Biochemist: A glutamine in a helix of the target sits against both the first helix and a loop of our 63-residue minibinder. The target is a bacterial RelE/ParE family toxin from a type II toxin-antitoxin system.

Target sequence: MFEVIYNKQAERALLKLPDNLAKRIRKKMRIIAQNPYGHHNNVTKLKDRPGYRLRVGDWRVIYKILDGQVCILVVKIAPRGSVYR

Starting binder: QEEKYTSKEAMKIAAEYARTAKTKEEKEKAIDELAKIFANTPGGMSRKEVVELFNELTDEEEQ

Computed backbone of the complex, before any changes:
């Protein structure tokens, strides 16, 4: 089973969110970790870069799958309109 | 010294180091230790890869 790891930006973003939204994001990431390459609603593969985008309400969660390390690394959590840079 | 870490264990240790290392010296020490840890995991990870991983784990948005 894949481990979900949040980087510093993602953890700080989660702390700023209302509790229910942060819990929704963490729950969806746990579900994705059970079957990272399977079908998941609101997930799209990033164009021209490694990683995936999960939509939760007005927020976007950017993550990567690290197969060799058996983990998902969440690298950014940002609102819609804040394009991943 | 024949201790091995699973890849999950190594990643959790890396995340903890990224969370706690504050100074440049602490970060360099963390990278040194992580390089040893990942050398003993399945598949392995080069020191360069460890540095890249650590930097991504510590990445912060300014403001």
């Amino acid at each position: 089973m894949f481990e979900v790891i949040y980087n510093k930006q993602a953890e700080r973003a989660l702390l700023k969110l209302p509790d229910n939204l942060a819990k929704r994001i963490r729950k969806k990431m746990r579900i994705i970790a059970q079957n990272p390459y399977g079908h998941h609603n609101n997930v799209t593969k990033l164009k021209d870069r490694p990683g995936y985008r999960l939509r939760v309400g007005d927020w976007r969660v950017i993550y990567k799958i690290l197969d060799g390390q058996v983990c998902i690394l969440v690298v950014k959590i940002a609102p819609r309109g804040s394009v991943y840079r | 010294q024949e201790e091995k870490y699973t890849s999950k264990e190594a990643m959790k240790i890396a995340a903890e180091y990224a969370r706690t290392a504050k100074t440049k010296e602490e970060k360099e020490k963390a990278i040194d230790e992580l390089a040893k840890i990942f050398a003993n995991t399945p598949g392995g990870m080069s020191r360069k890869e460890v540095v890249e991983l650590f930097n991504e784990l510590t990445d912060e948005e300014e403001q």

How are changes to the binder judged?

Structural biologist: Every structure and every effect on binding is computed from a model of the interface, not measured. Each variant is built on the best design so far, the reference, and compared with it.

Biochemist: What about serine 7 to proline with arginine 19 to phenylalanine?

Structural biologist: The predicted effect is positive, and both are kept. In helix 1, Pro7 gives up serine's hydrogen bond to the target's Gly68 backbone but still rests on that glutamine, Gln69. Arg19 had no stable partner, whereas Phe19 lies against target Asn7, Lys8 and Glu11. That added surface may explain the gain, though neither change is isolated.

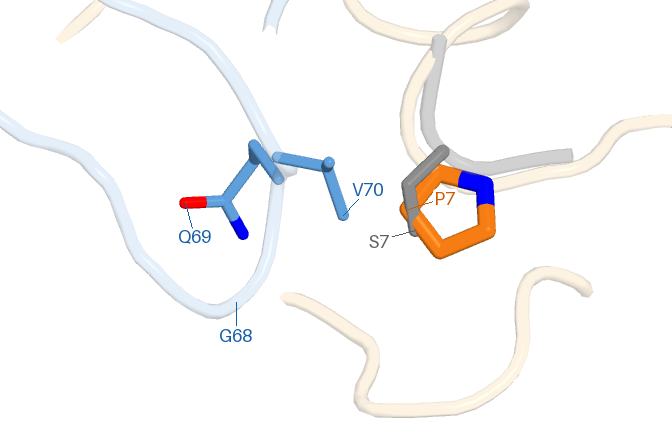
Serine 7 to proline, with the old side chain gray, the new one orange, and target Gly68, Gln69 and Val70 blue. Dashes in these pictures mark polar contacts in a single prediction; the text counts only contacts that most of the models share.

Biochemist: Glutamate 56 to tyrosine, threonine 58 to aspartate and glutamate 62 to glutamine?

Structural biologist: The predicted effect is strongly negative. The binder can no longer be placed reliably, so its new contacts are unknown. Losing the salt bridges from Glu56 to target Lys64 and from Glu62 to target Arg12 may contribute, as may tyrosine's bulk.

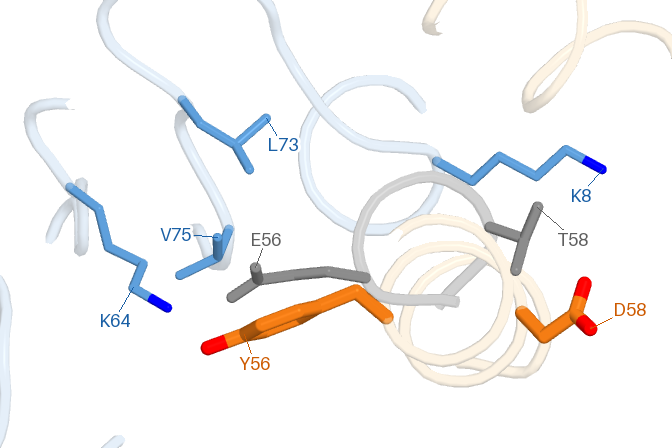
Glutamate 56 to tyrosine and threonine 58 to aspartate, overlaid on the reference pose near target Lys8, Lys64, Leu73 and Val75.

Biochemist: Lysine 12 to arginine, phenylalanine 19 to tyrosine and glutamate 60 to tyrosine?

Structural biologist: Here the prediction is negative. Arg12 keeps the salt bridge to target Glu3, and Tyr19 adds a hydrogen bond to the target's Tyr6 backbone. But Tyr60 loses glutamate's salt bridge to target Lys8, and binder Glu56 and Asp59 lose contacts too, perhaps outweighing the new bond.

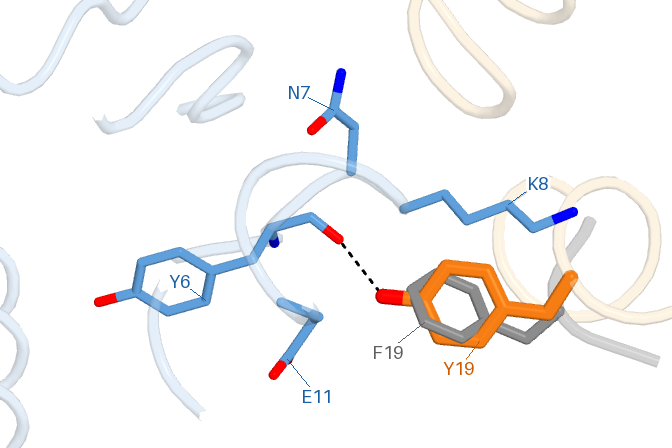
Phenylalanine 19 to tyrosine beside target Tyr6, Asn7, Lys8 and Glu11.

Biochemist: How do alanine 15 to glutamine and threonine 58 to serine fare?

Structural biologist: Their predicted effect is strongly positive, making this the reference. Ala15 in helix 1 only grazed target Ile5; the longer glutamine packs against it and hydrogen-bonds to the target's Tyr6 backbone. Position 58 just brushes target Lys8 either way. Binder Phe19 also gains a backbone hydrogen bond to that lysine, and binder Leu57 reaches target Leu73. Gln15 looks the likelier cause, but that is an inference.

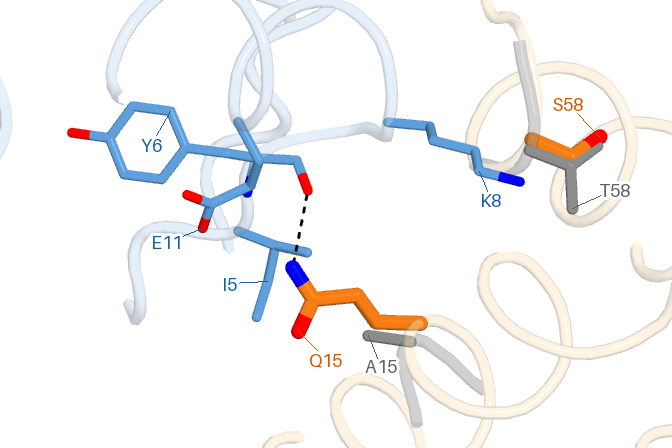
Alanine 15 to glutamine and threonine 58 to serine, with target Ile5, Tyr6, Lys8 and Glu11.

Biochemist: In the loop, glycine 43 to lysine, glycine 44 to proline and methionine 45 to leucine?

Structural biologist: The predicted effect is positive, and all three carry forward. Lys43 settles against target Gly68 and takes over Gly44's backbone hydrogen bond to target Gln69. Leu45 packs there as methionine did, now joined by Phe38 from binder helix 2. Pro44 has no lasting contact, but replacing glycines may stiffen the loop.

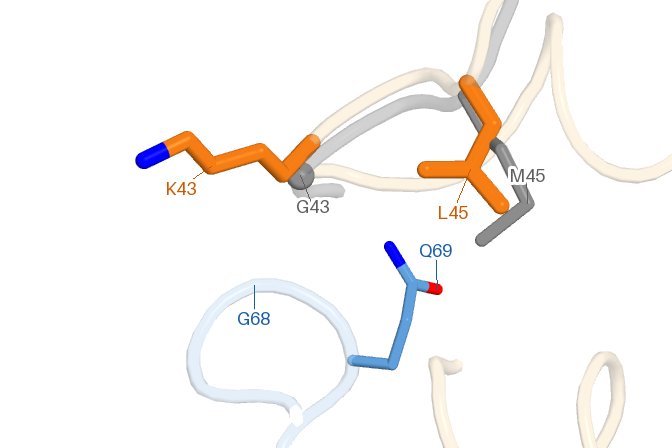
Glycine 43 to lysine and methionine 45 to leucine beside target Gly68 and Gln69.

Biochemist: Glutamate 16 to arginine with phenylalanine 19 to arginine?

Structural biologist: That has a large negative predicted effect. Position 16 stays out of contact, while Arg19 only skims target Lys8 and Glu11, where the ring sat snugly. Binder Lys43 loses its hydrogen bond and Leu57 its packing. Removing the ring is a plausible cause.

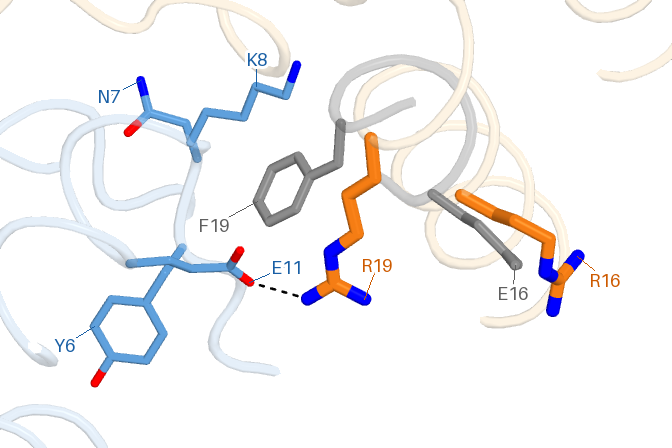
Phenylalanine 19 to arginine and glutamate 16 to arginine, with target Tyr6, Asn7, Lys8 and Glu11.

Biochemist: Proline 7 to glutamine and aspartate 59 to glycine?

Structural biologist: The prediction is strongly negative. Gln7 hydrogen-bonds to target Gln69 but loses proline's contact with target Val70. Binder Met11 comes off target Ile5, and binder Phe38 and Lys43 lose their holds on Gln69. Gly59 may also loosen the binder's tail.

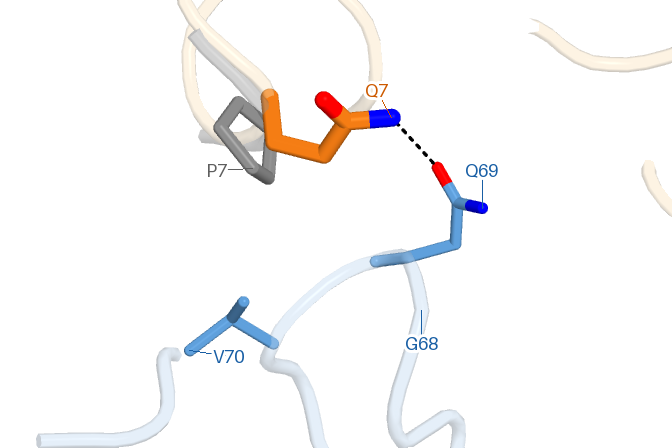
Proline 7 to glutamine beside target Gly68, Gln69 and Val70.

Biochemist: What of phenylalanine 19 to leucine with phenylalanine 38 to glutamine?

Structural biologist: The predicted effect is strongly negative, with no trustworthy placement of the binder. The rings that covered target Asn7, Lys8, Glu11 and Gln69 go together, so their shares cannot be separated.

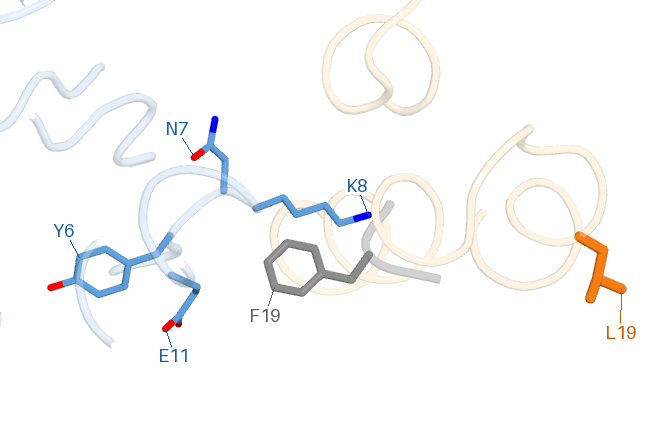
Phenylalanine 19 to leucine, overlaid on the reference pose near target Tyr6, Asn7, Lys8 and Glu11.

Biochemist: Lysine 12 to arginine, aspartate 59 to glycine and glutamate 61 to glycine?

Structural biologist: It comes out negative in the prediction. Arg12 packs against target Glu3 and Ile5 and forms a salt bridge with the glutamate, where lysine hardly reached. However, binder Lys43 loses its hydrogen bond, and Gly59 may make the tail too flexible. Position 61 has no partner either way.

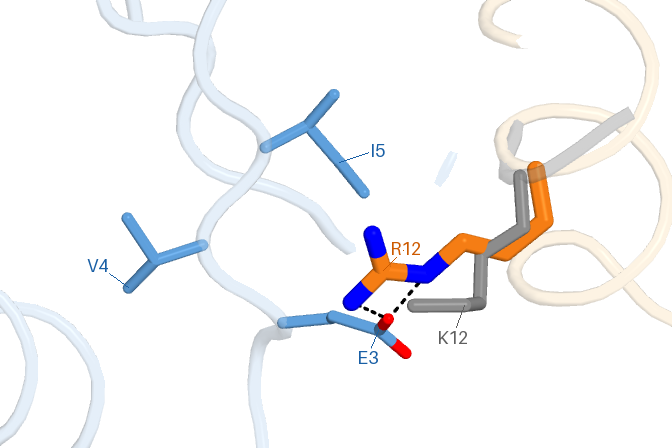
Lysine 12 to arginine beside target Glu3, Val4 and Ile5.

Biochemist: Lysine 43 to alanine, leucine 45 to histidine and glutamate 61 to serine?

Structural biologist: Their predicted effect is negative. His45 gains a hydrogen bond to target Gln69, but the backbone bond from binder position 43 and the packing by Phe38 and Leu57 disappear. Ser61 merely brushes target Gln9. The new bond apparently does not repay the losses.

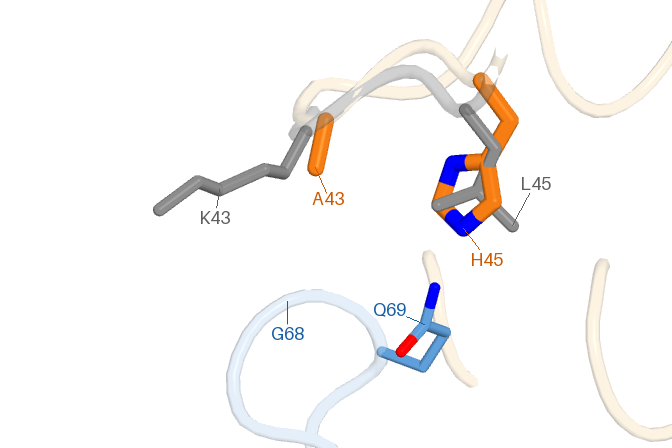
Lysine 43 to alanine and leucine 45 to histidine beside target Gly68 and Gln69.

Biochemist: Phenylalanine 38 to aspartate, lysine 43 to arginine and glutamate 56 to lysine?

Structural biologist: A strongly negative effect is predicted, and no dependable pose emerges. Glu56 in helix 3 paired with target Lys64, so a lysine there could be repelled, although the other changes may matter too.

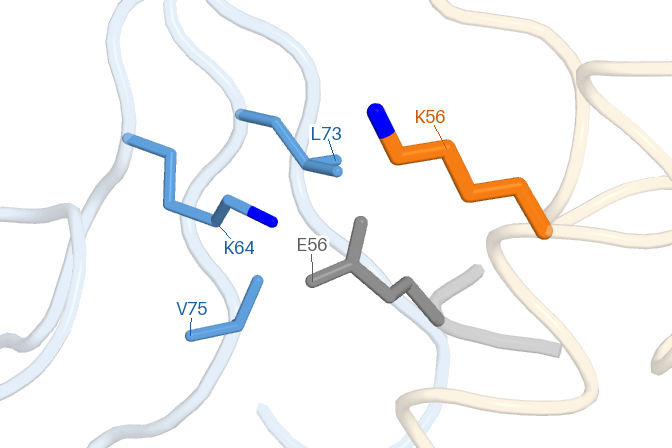
Glutamate 56 to lysine, overlaid on the reference pose near target Lys64, Leu73 and Val75.

Biochemist: Phenylalanine 38 to serine, lysine 43 to glutamine and glutamate 61 to tryptophan?

Structural biologist: The predicted effect is about neutral, so the reference stands. Ser38 loses touch with target Gln69, Gln43 preserves lysine's contacts, and Trp61 finds target Lys76 where glutamate had no partner. Either loss and gain cancel, or neither matters much.

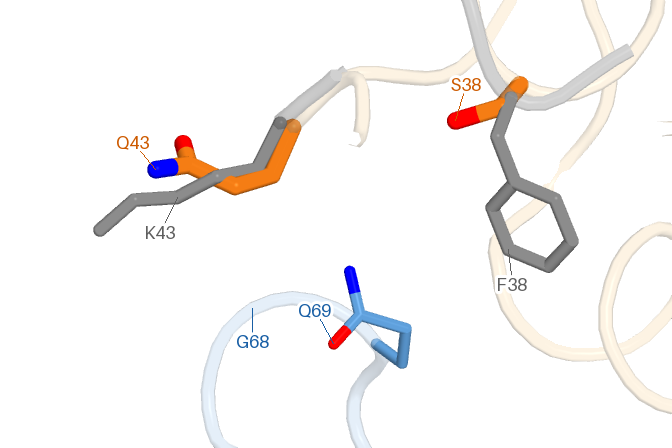
Lysine 43 to glutamine and phenylalanine 38 to serine, with target Gly68 and Gln69.

Biochemist: And serine 58 to threonine with aspartate 59 to glycine?

Structural biologist: That pair has a negative predicted effect. Both positions touch the target only lightly, before and after, yet binder Phe19 and Lys43 lose backbone hydrogen bonds and Leu57 leaves target Leu73. The cost may be indirect, through how the binder sits.

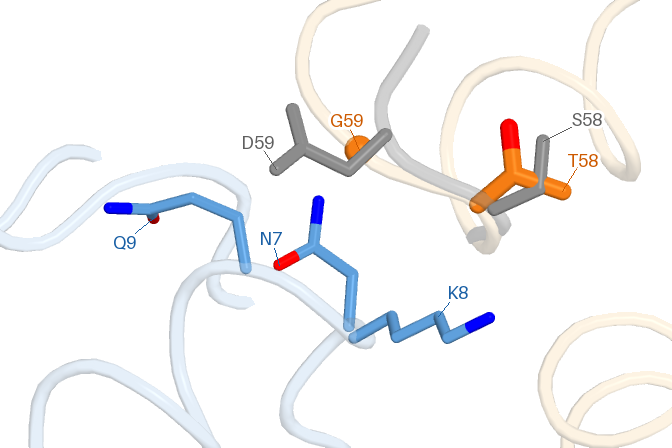
Aspartate 59 to glycine and serine 58 to threonine beside target Asn7, Lys8 and Gln9.

Biochemist: Phenylalanine 19 to arginine with glutamate 56 to leucine?

Structural biologist: The prediction is negative. Arg19 trades the ring's broad packing for a salt bridge to target Glu11. Leu56 loses the salt bridge to target Lys64 but keeps its backbone bond to target Asn7 and contact with Leu73. Binder Phe38 and Lys43 also let go of target Gln69.

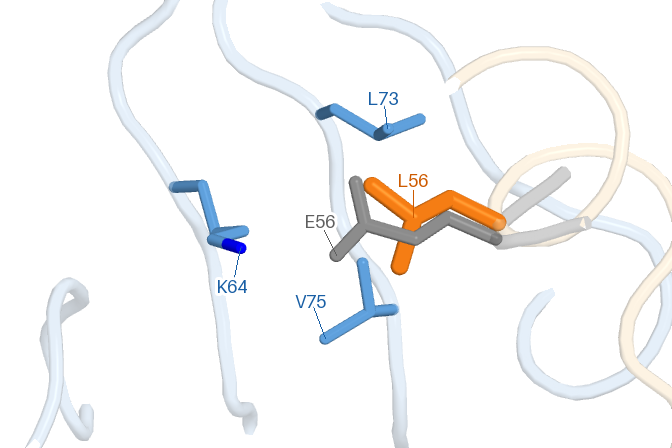
Glutamate 56 to leucine beside target Lys64, Leu73 and Val75.

Biochemist: What about binder lysine 8 to tyrosine, leucine 45 to histidine and aspartate 59 to leucine?

Structural biologist: A large negative effect is predicted. Tyr8 in helix 1 lies against target Glu3 and Ile5 but forfeits lysine's salt bridge to Glu3. His45 swaps packing for a hydrogen bond at target Gln69, and the Leu59 backbone bonds to that of target Gln9. Binder Pro7 leaves target Val70, and binder Lys43 loses its bond to Gln69. The lost charge pair and packing may outweigh the new contacts.

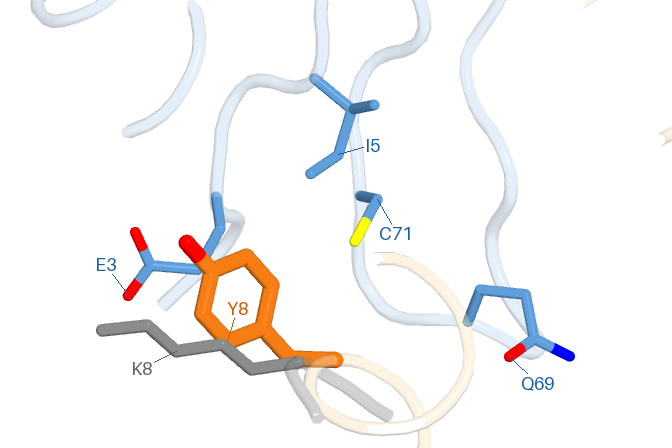
Lysine 8 to tyrosine beside target Glu3, Ile5, Gln69 and Cys71.

Biochemist: Glutamate 56 to leucine, glutamate 60 to aspartate and glutamate 61 to glycine?

Structural biologist: The predicted effect is positive, and all three are kept. Leu56 again gives up target Lys64 but holds Asn7 and Leu73. Asp60 rests on target Lys8, where Glu60 had no stable contact, and Gly61 grazes target Gln9, while binder Phe19 loses its backbone bond. Leucine is thus tolerated here, suggesting that Arg19 was the liability when the two came together.

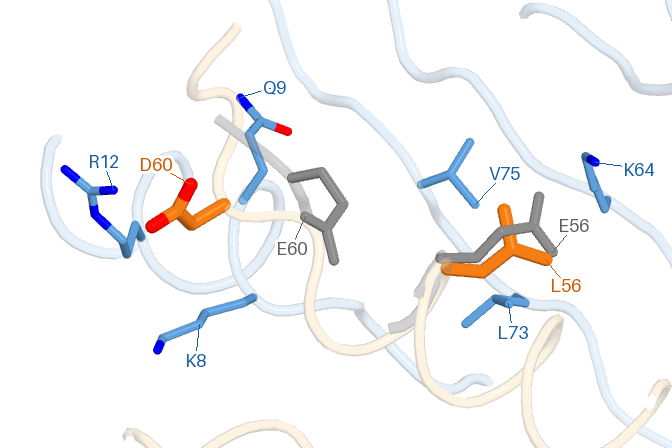
Glutamate 56 to leucine and glutamate 60 to aspartate, with target Lys8, Gln9, Arg12, Lys64, Leu73 and Val75.

Biochemist: Which design comes out best overall?

Structural biologist: That last variant. It is predicted to be far better than the starting binder, and its interface is modelled with confidence.

Final binder: QEEKYTPKEAMKIAQEYAFTAKTKEEKEKAIDELAKIFANTPKPLSRKEVVELFNLLSDDGEQ

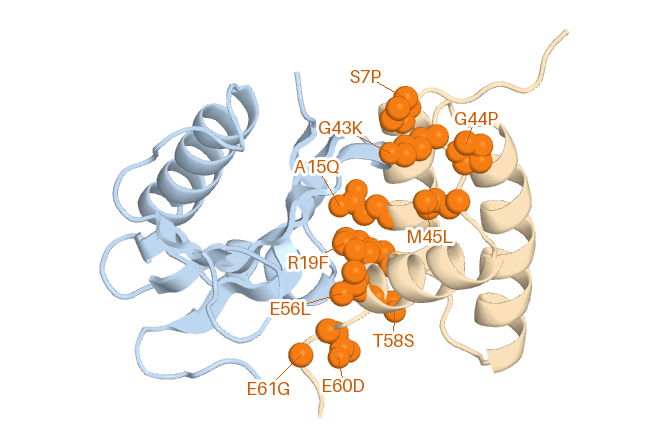
The whole final complex, target pale blue and binder pale orange, with side chains that differ from the start as orange spheres.

Biochemist: So what does this target want from a binder?

Structural biologist: The changes come in groups, so individual roles are inferred. Along binder helix 1, the predictions favor proline at 7 against target Gln69 and Val70, lysines at 8 and 12 for target Glu3, and methionine at 11 over target Ile5, Gln69 and Cys71. They also favor glutamine at 15 to reach the target's Tyr6 backbone, and phenylalanine at 19 across target Asn7, Lys8 and Glu11.

Around target Gly68 and Gln69, they favor a long polar side chain at binder position 43 and leucine at 45, while Phe38 seems replaceable by serine. Near the tail, they favor leucines at 56 and 57 on target Leu73 and aspartates at 59 and 60, with the binder's backbone bonding to target Asn7, Lys8 and Gln9.

They disfavor variants that replace Phe19 or put glycine at 59, histidine at 45, or lysine or tyrosine at 56. In these predictions, a new hydrogen bond or salt bridge seldom makes up for lost packing.